Q: What is the target?

A: It is a single-stranded DNA-binding protein. The site combines a run of strands, an adjoining helix and nearby loops.

Q: The target sequence is: MSERIWNQRMLGMTFNAVDGRITIFRSTLEALGWPVYYRFLYNRQANQVAVQNCAAEDVGSHKTPKLNEGNSCEIKCKALVQMIYRDAHWNKSRTYRMEGKSIPGQKLVSFDLSTPFLVENGKALDESPTKPLCGENTSAAESSSALPIKRDSGAV

The starting minibinder is: MKKKKKEEKEIEELQEKLLDKALDILEKLGPNPKWVTLVPKAKKENGRLIASLTIYVFPDEGKVKKEIEVEIAGDDDEVKILKVKKFQ

The predicted pose of the binder on its target:
């Protein structure tokens, strides 16, 4: 219910610092035109991060992984995730989700890091996305897993 | 596999030092650089762990490969800038 509806309705991306993982929603990939390769671009001054449909030879390119059971794909990008968490003063034990904005002429979806949603078991806790959030250790209602949302591929 | 966990921890520590240096470099570039991407690498050479972090800067929303490239690298002793290259 929750994750699939979110993926259908918002251009989404989720950050998790424990493994340095970024999760890109199906809707975001669709808005990018189903890239074979994509890369991340981070504007530290504007507090924005973007996903760009790119070529394999572009620096920083990642081959698009298979969609998992939650209709998203995941990639490890520890340096970027650590930088974002430090800059945003996010709690490293928490998972944060962003809603993006498509910029089709540049094959980009851009995400404002100033308005994150706190995520618990695939569900945004949030009523008021804000900058530095107090970490909260919320038990998974649907799963014993406290952090990662259900996944089909790789990450069990 | 215990040796691999040790190496992963060492690489993480090196990458954190590289990230600190990367933040300093980004500050020097000022507000003008709009988009950056970071490419981390690590290797073992002659029994030594060497980590590197390459910063690519795009003057606008990643439209071209014309960019600034700064490579920083380090081992357990020090972190230094290996390369600075400016493209058109």
């Amino acid at each position: 219910m929750s994750e699939r509806i979110w993926n259908q309705r918002m251009l989404g991306m989720t950050f998790n610092a424990v493994d340095g993982r970024i999760t890109i929603f199906r809707s975001t990939l669709e808005a990018l035109g189903w890239p074979v390769y994509y890369r991340f671009l981070y504007n530290r001054q504007a507090n924005q991060v973007a996903v760009q449909n790119c070529a394999a030879e572009d620096v920083g390119s990642h081959k698009t992984p298979k969609l998992n059971e939650g209709n998203s794909c995941e990639i490890k990008c520890k340096a970027l995730v650590q930088m974002i968490y430090r800059d945003a003063h996010w709690n490293k034990s928490r998972t944060y989700r962003m809603e993006g904005k498509s910029i089709p002429g540049q094959k980009l979806v851009s995400f404002d890091l100033s308005t994150p949603f706190l995520v618990e078991n695939g569900k945004a806790l949030d009523e008021s996305p804000t900058k530095p959030l107090c970490g909260e250790n919320t038990s998974a209602a649907e799963s014993s897993s406290a952090l990662p949302i259900k996944r089909d591929s790789g990450a069990v | 596999m215990k040796k691999k966990k040790k190496e992963e921890k060492e690489i993480e520590e090196l990458q954190e030092k590289l990230l600190d240096k990367a933040l300093d470099i980004l500050e020097k570039l000022g507000p003008n650089p709009k988009w950056v991407t970071l490419v981390p690498k690590a290797k073992k050479e002659n029994g030594r762990l060497i980590a590197s972090l390459t910063i690519y800067v795009f003057p606008d929303e990643g439209k071209v490969k014309k960019e600034i490239e700064v490579e920083i690298a380090g081992d357990d002793d020090e972190v230094k800038i290996l390369k600075v290259k400016k493209f058109q």

How do they meet?

A: The binder's first helix lies against target K78, Q82, M83 and R86, while its first strand pairs with the target strand around Y42. Every structure and binding effect here is computed, not measured. Each variant is compared with the template, the best design so far, and changes always refer to the binder.

Q: Should E16S be avoided?

A: Not necessarily; it is predicted to be neutral. E16, on the helix, only grazes target Q82 and R86, and serine makes no lasting contact, so little seems lost. The template stays.

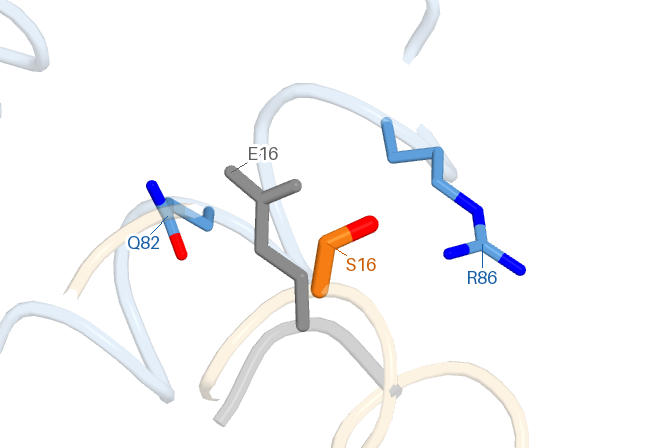
E16S near target Q82 and R86, with the old side chain gray, the new one orange and target residues blue. These views use one predicted model apiece and draw its polar contacts as dashes; the text counts only contacts that most of the models share.

Q: What does V36I do to binding?

A: It greatly strengthens predicted binding. Both residues pack against target Y42 and share a backbone hydrogen bond with it, but isoleucine also reaches target R44. The extra carbon probably adds buried surface while keeping the branched shape that suits a strand. This becomes the template.

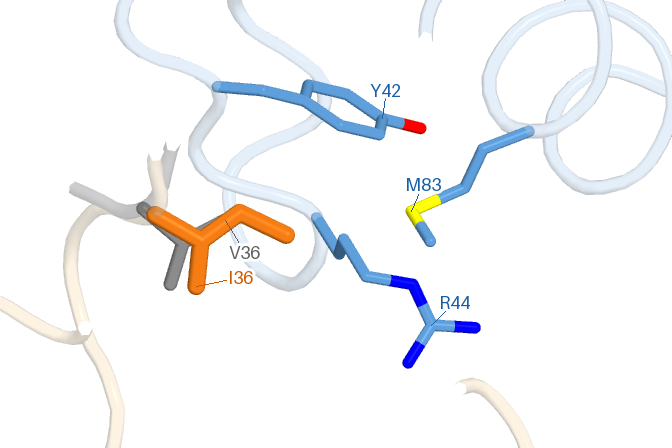
V36I with target Y42, R44 and M83.

Q: Is the Q88N variant an improvement?

A: No, it is predicted to be on par. Neither amide holds a contact with the target from the end of the binder's chain, and the change is dropped.

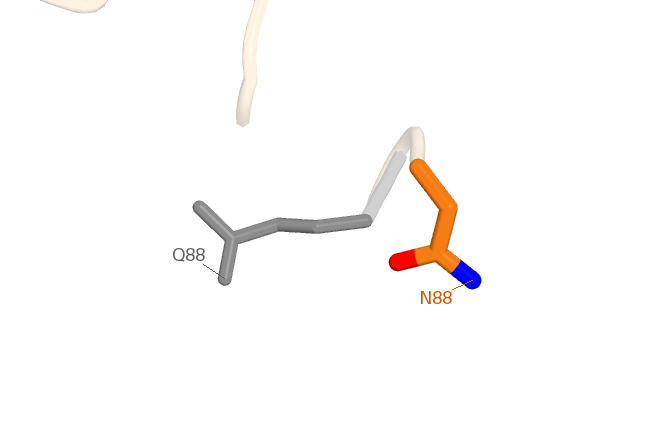
Q88N, with no target residue near enough to draw.

Q: Would L26W/K34V/W35H/L38T bind less well than the template?

A: Yes, far less well by prediction, with no reliable bound structure. In the template, L26 rests on target M83, L38 on A79, L80 and M83, and W35 on L41, Y42, N43, Q48 and A50. Binder K34 hydrogen-bonds to N43 through backbone. Enlarging one hydrophobic side chain while making two others smaller and more polar plausibly spoils the fit, though no single change can be blamed.

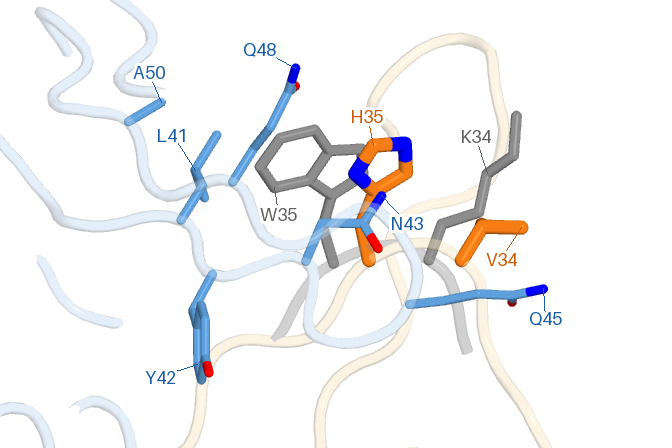
W35H and K34V with target L41, Y42, N43, Q45, Q48 and A50.

Q: Should E27D/W35L/I36H/F58M be avoided?

A: Yes, predicted binding drops sharply, and the binder's placement is uncertain. E27 only skims target R44, but the set also removes the broad W35 ring, the I36 packing on target Y42 and R44, and the F58 ring on target L41 and V59. Together, those losses may leave the strands too little grip.

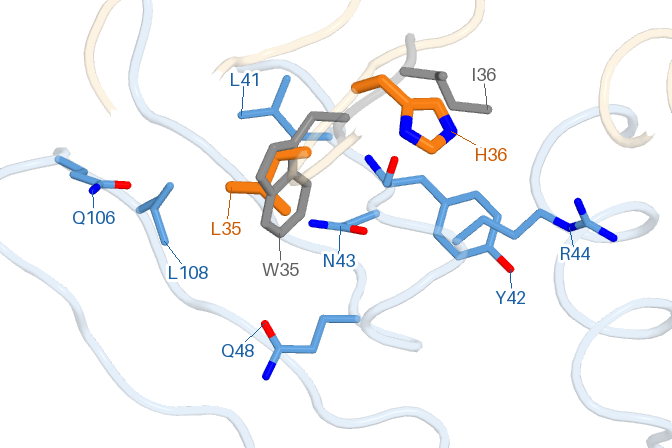
I36H and W35L with target L41, Y42, N43, R44 and Q48.

Q: What does L23E/E27P/W35I/G62A do to binding?

A: It weakens predicted binding. Position 23 trades packing on target M83 for a salt bridge with R44, but sits near the like charge of target D87. Binder L26 also leaves M83. I35 covers only target L41 and N43, A62 makes glancing contacts, and P27 makes none and may strain the helix. The salt bridge apparently cannot offset all this.

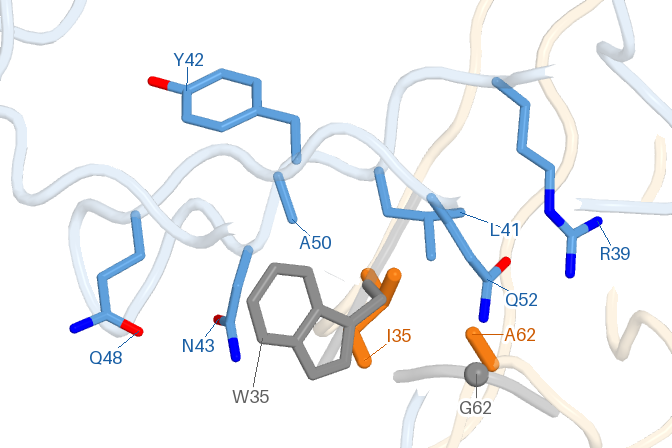
W35I and G62A with target R39, L41, Y42, N43 and Q52.

Q: Is A42V/G62N/V64P/F87Y an improvement?

A: Yes, a predicted improvement, and the new template. In the loop, G62 only brushes target Q52, whereas N62 packs against target Q106 and hydrogen-bonds to it. P64 lightly touches target R39 and may stiffen the loop, while binder positions 42 and 87 stay off the interface. The asparagine is a plausible contributor, but it is not tested alone.

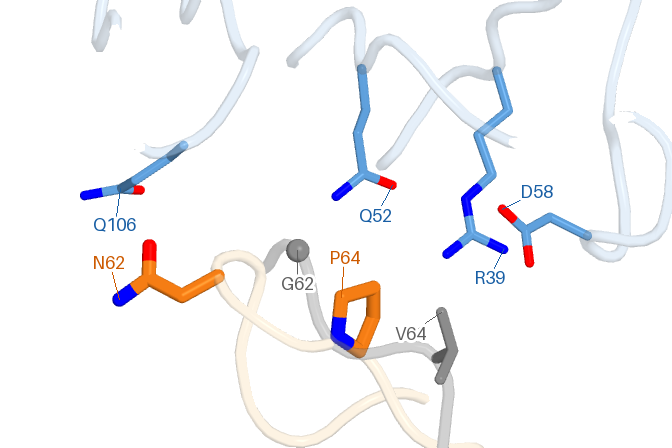
G62N and V64P with target R39, Q52, D58 and Q106.

Q: Would K21I/L49P/F58Y/G74S bind less well?

A: Yes, the prediction is weaker. Y58 gains a hydrogen bond to target R39 and packing on I149, but leaves V59. Despite small gains elsewhere, the neighboring loop loses ground: E61 lets go of target Q52 and L108, and N62 loses its bond to Q106. The other changes lie off the interface, although proline at 49 could disturb the binder's second strand.

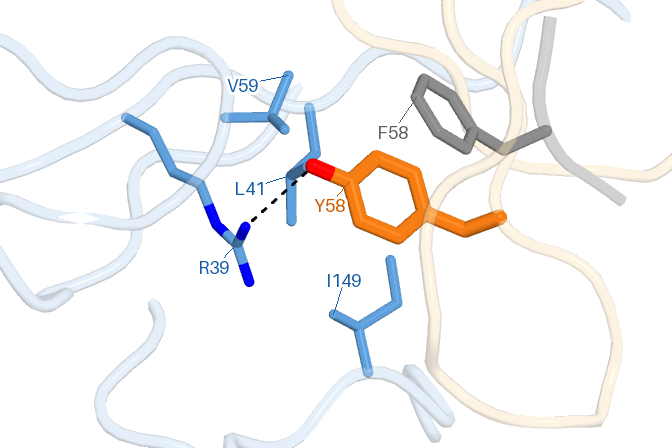
F58Y with target R39, L41, V59 and I149, the old binder overlaid on the new pose.

Q: Should L19V be avoided?

A: Not necessarily; the prediction is neutral. Valine keeps the helix's packing on target Q82 and M83 and exchanges R86 for A79, while binder L23 picks up R86. A shorter side chain seems tolerable here, but the template keeps leucine.

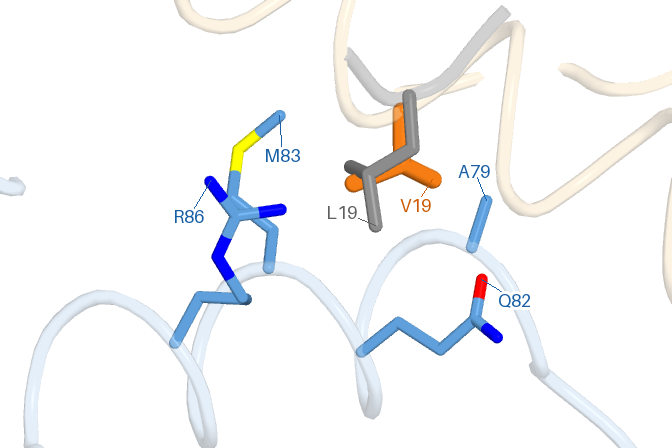
L19V with target A79, Q82, M83 and R86.

Q: What does A22Y do to binding?

A: It severely weakens predicted binding. Alanine just touches target M83, and tyrosine finds no stable contact. Farther away, F58 loses target V59 and E61 loses Q52 and L108, though L23 gains R86 and P64 gains V59. The bulky ring may fit poorly on this side of the helix and shift the binder.

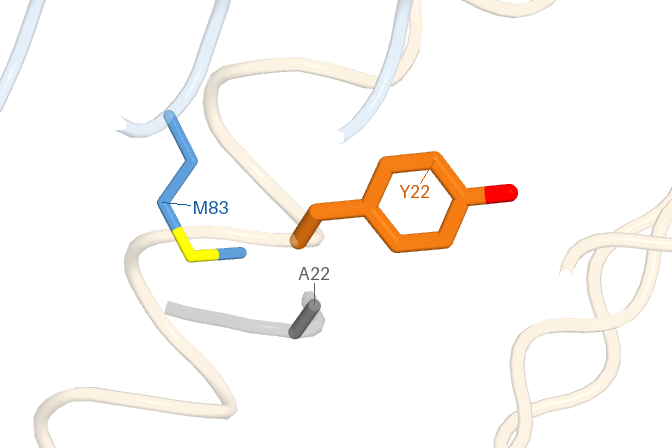
A22Y with target M83.

Q: Is K34A an improvement?

A: No, it is modelled as on par and is not kept. This loop lysine now only skims target Y42, N43 and R44, and alanine still skims the first two. Binder L23 gains target R86, while N62 loses its hydrogen bond to Q106, which suggests that bond is not essential.

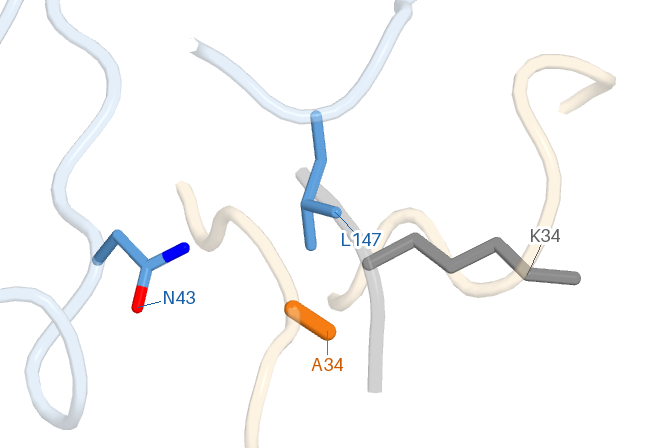
K34A with target N43 and L147.

Q: Would L19A/L23A/K34R/E61A bind less well?

A: No, it is expected to bind better, and it becomes the template. Position 19 moves from target Q82, M83 and R86 to A79 and Q82, while A23 keeps M83 and adds R86. Binder Q15 and E16 now pack on target K78, and E12 switches its salt bridge from K78 to K76. Smaller side chains may let the helices settle closer, though no change is isolated. R34 remains marginal, and A61 gives up target L108 but keeps the backbone hydrogen bond to Q52.

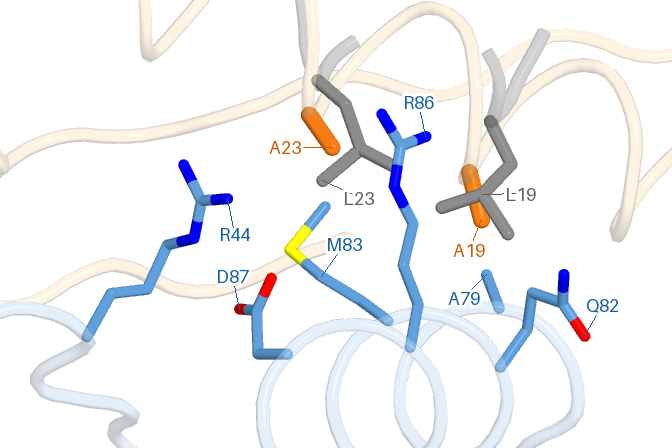
L19A and L23A with target A79, Q82, M83 and R86.

Q: Should M1L/E27D/R34K/Q88N be avoided?

A: Not necessarily; it is computed to be neutral. D27 forms a salt bridge with target R44, position 34 stays peripheral, and neither chain end engages the target. Packing on target V59 passes from binder F58 to T37. The template stands.

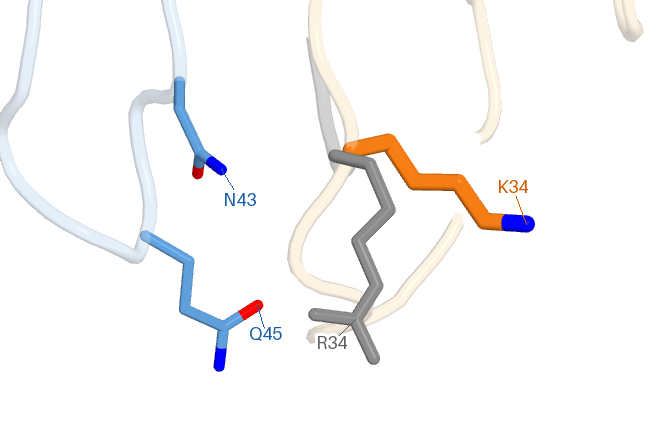
R34K with target N43 and Q45.

Q: What does E27D alone do to binding?

A: Nothing notable; predicted binding holds steady, so it is not adopted. Aspartate again turns a faint contact with target R44 into a salt bridge. Such pairs often gain little when water competes for both charges, which may be the case here.

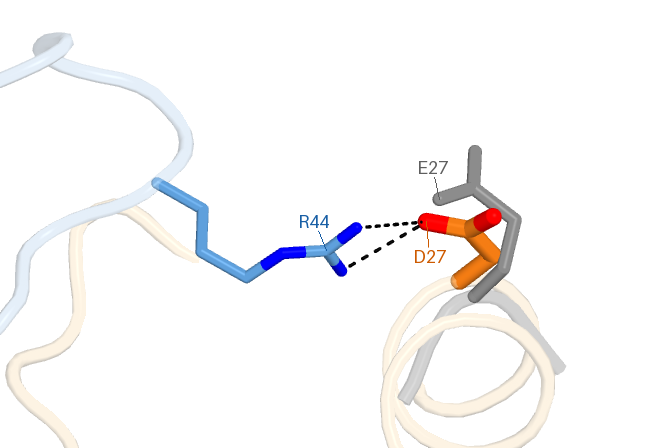
E27D with target R44.

Q: Is Q88N an improvement on this template?

A: No, it is again predicted to be on par and is left out. The residue stays clear of the target. A backbone hydrogen bond appears between binder P31 and target Q45, with no evident link to the change.

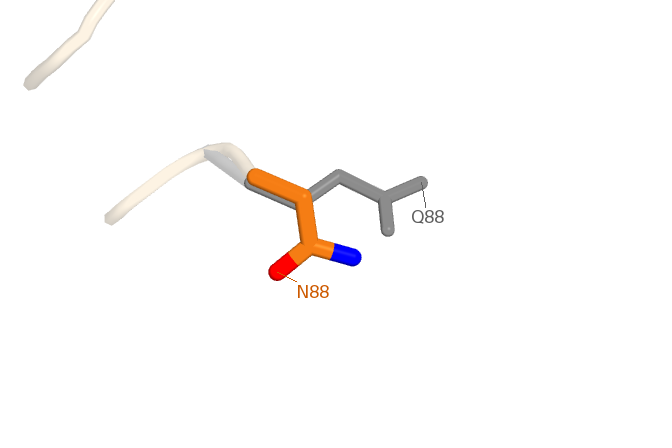
Q88N, with no target residue within drawing range.

Q: Would A19E/A23P/L26M/Y56L bind less well?

A: Yes, much less well in the prediction, which finds no dependable binding position. The template's alanines face target A79, Q82, M83 and R86, L26 lies on R44 and M83, and Y56 on V59. A charge in that snug space and a proline within the helix are likely culprits, but their effects cannot be separated from the rest.

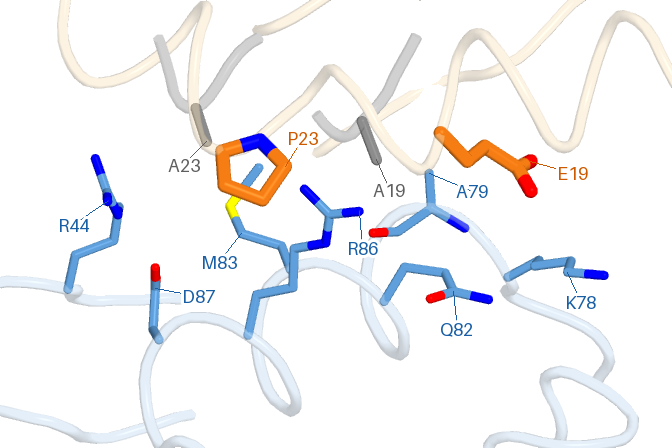
A19E and A23P with target A79, Q82, M83 and R86.

Q: Should D24E/P33T/W35M/L53E be avoided?

A: Yes, predicted binding falls steeply. M35 keeps target L41 and N43 but loses Y42 and Q48. E24 loses the salt bridge to target R86, and E53 puts a charge where leucine packed on target A79. T33, like proline, only grazes target N43 and Q45. Binder Q15 also leaves target K78, and E16 and D20 lose contacts with Q82, suggesting that both helix and strand loosen.

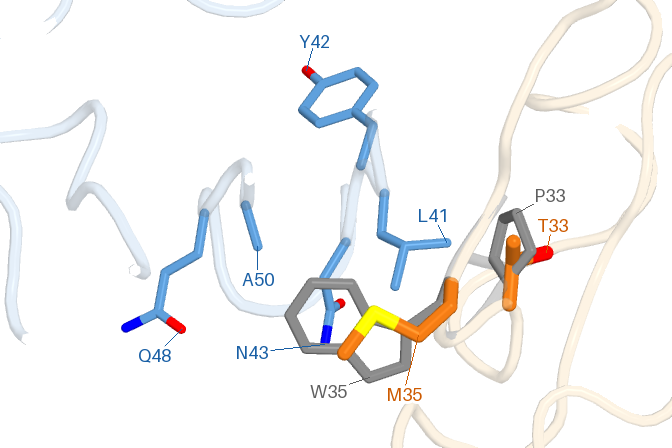
W35M and P33T with target L41, Y42, N43, Q48 and A50.

Q: Which design is best overall?

A: The one carrying V36I, A42V/G62N/V64P/F87Y and L19A/L23A/K34R/E61A. It is predicted to bind far better than the start, with a confidently modelled interface.

Its sequence is: MKKKKKEEKEIEELQEKLADKAADILEKLGPNPRWITLVPKVKKENGRLIASLTIYVFPDANKPKKEIEVEIAGDDDEVKILKVKKYQ

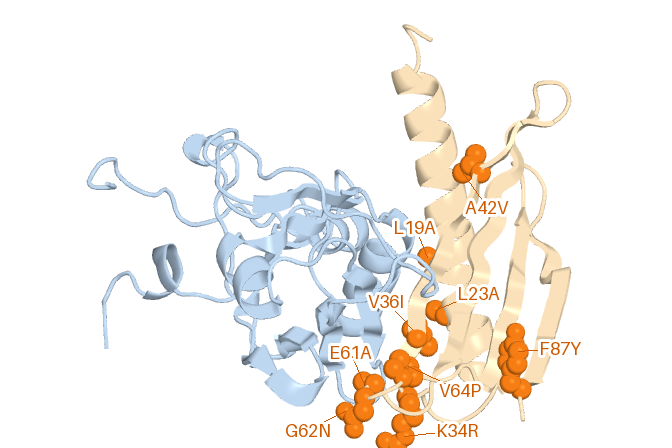
The final complex, with the target pale blue, the binder pale orange and side chains that differ from the start as orange spheres.

Q: What does this target want from a binder?

A: The predictions favor a strand paired with target F40 and Y42 through binder T37 and I36, with isoleucine at 36 the clearest single gain. They also favor tryptophan at 35, across target L41, Y42, N43 and Q48. Every variant replacing it fares worse, though always alongside other changes.

The best design covers target A79, L80 and M83 with leucines at 26, 38 and 53, and keeps alanines at 19, 22 and 23. Acidic residues at 12, 16, 20 and 24 meet target K76, K78 and R86. Aromatic rings at 56 and 58 rest around target V59 and L41, and the loop at 61 and 62 reaches target Q52 and Q106.

The predictions argue against a bulky ring at 22 and, less directly, against helix prolines or charges at 19, 23 and 53. Changes at the chain ends and an added salt bridge to target R44 bring no expected benefit.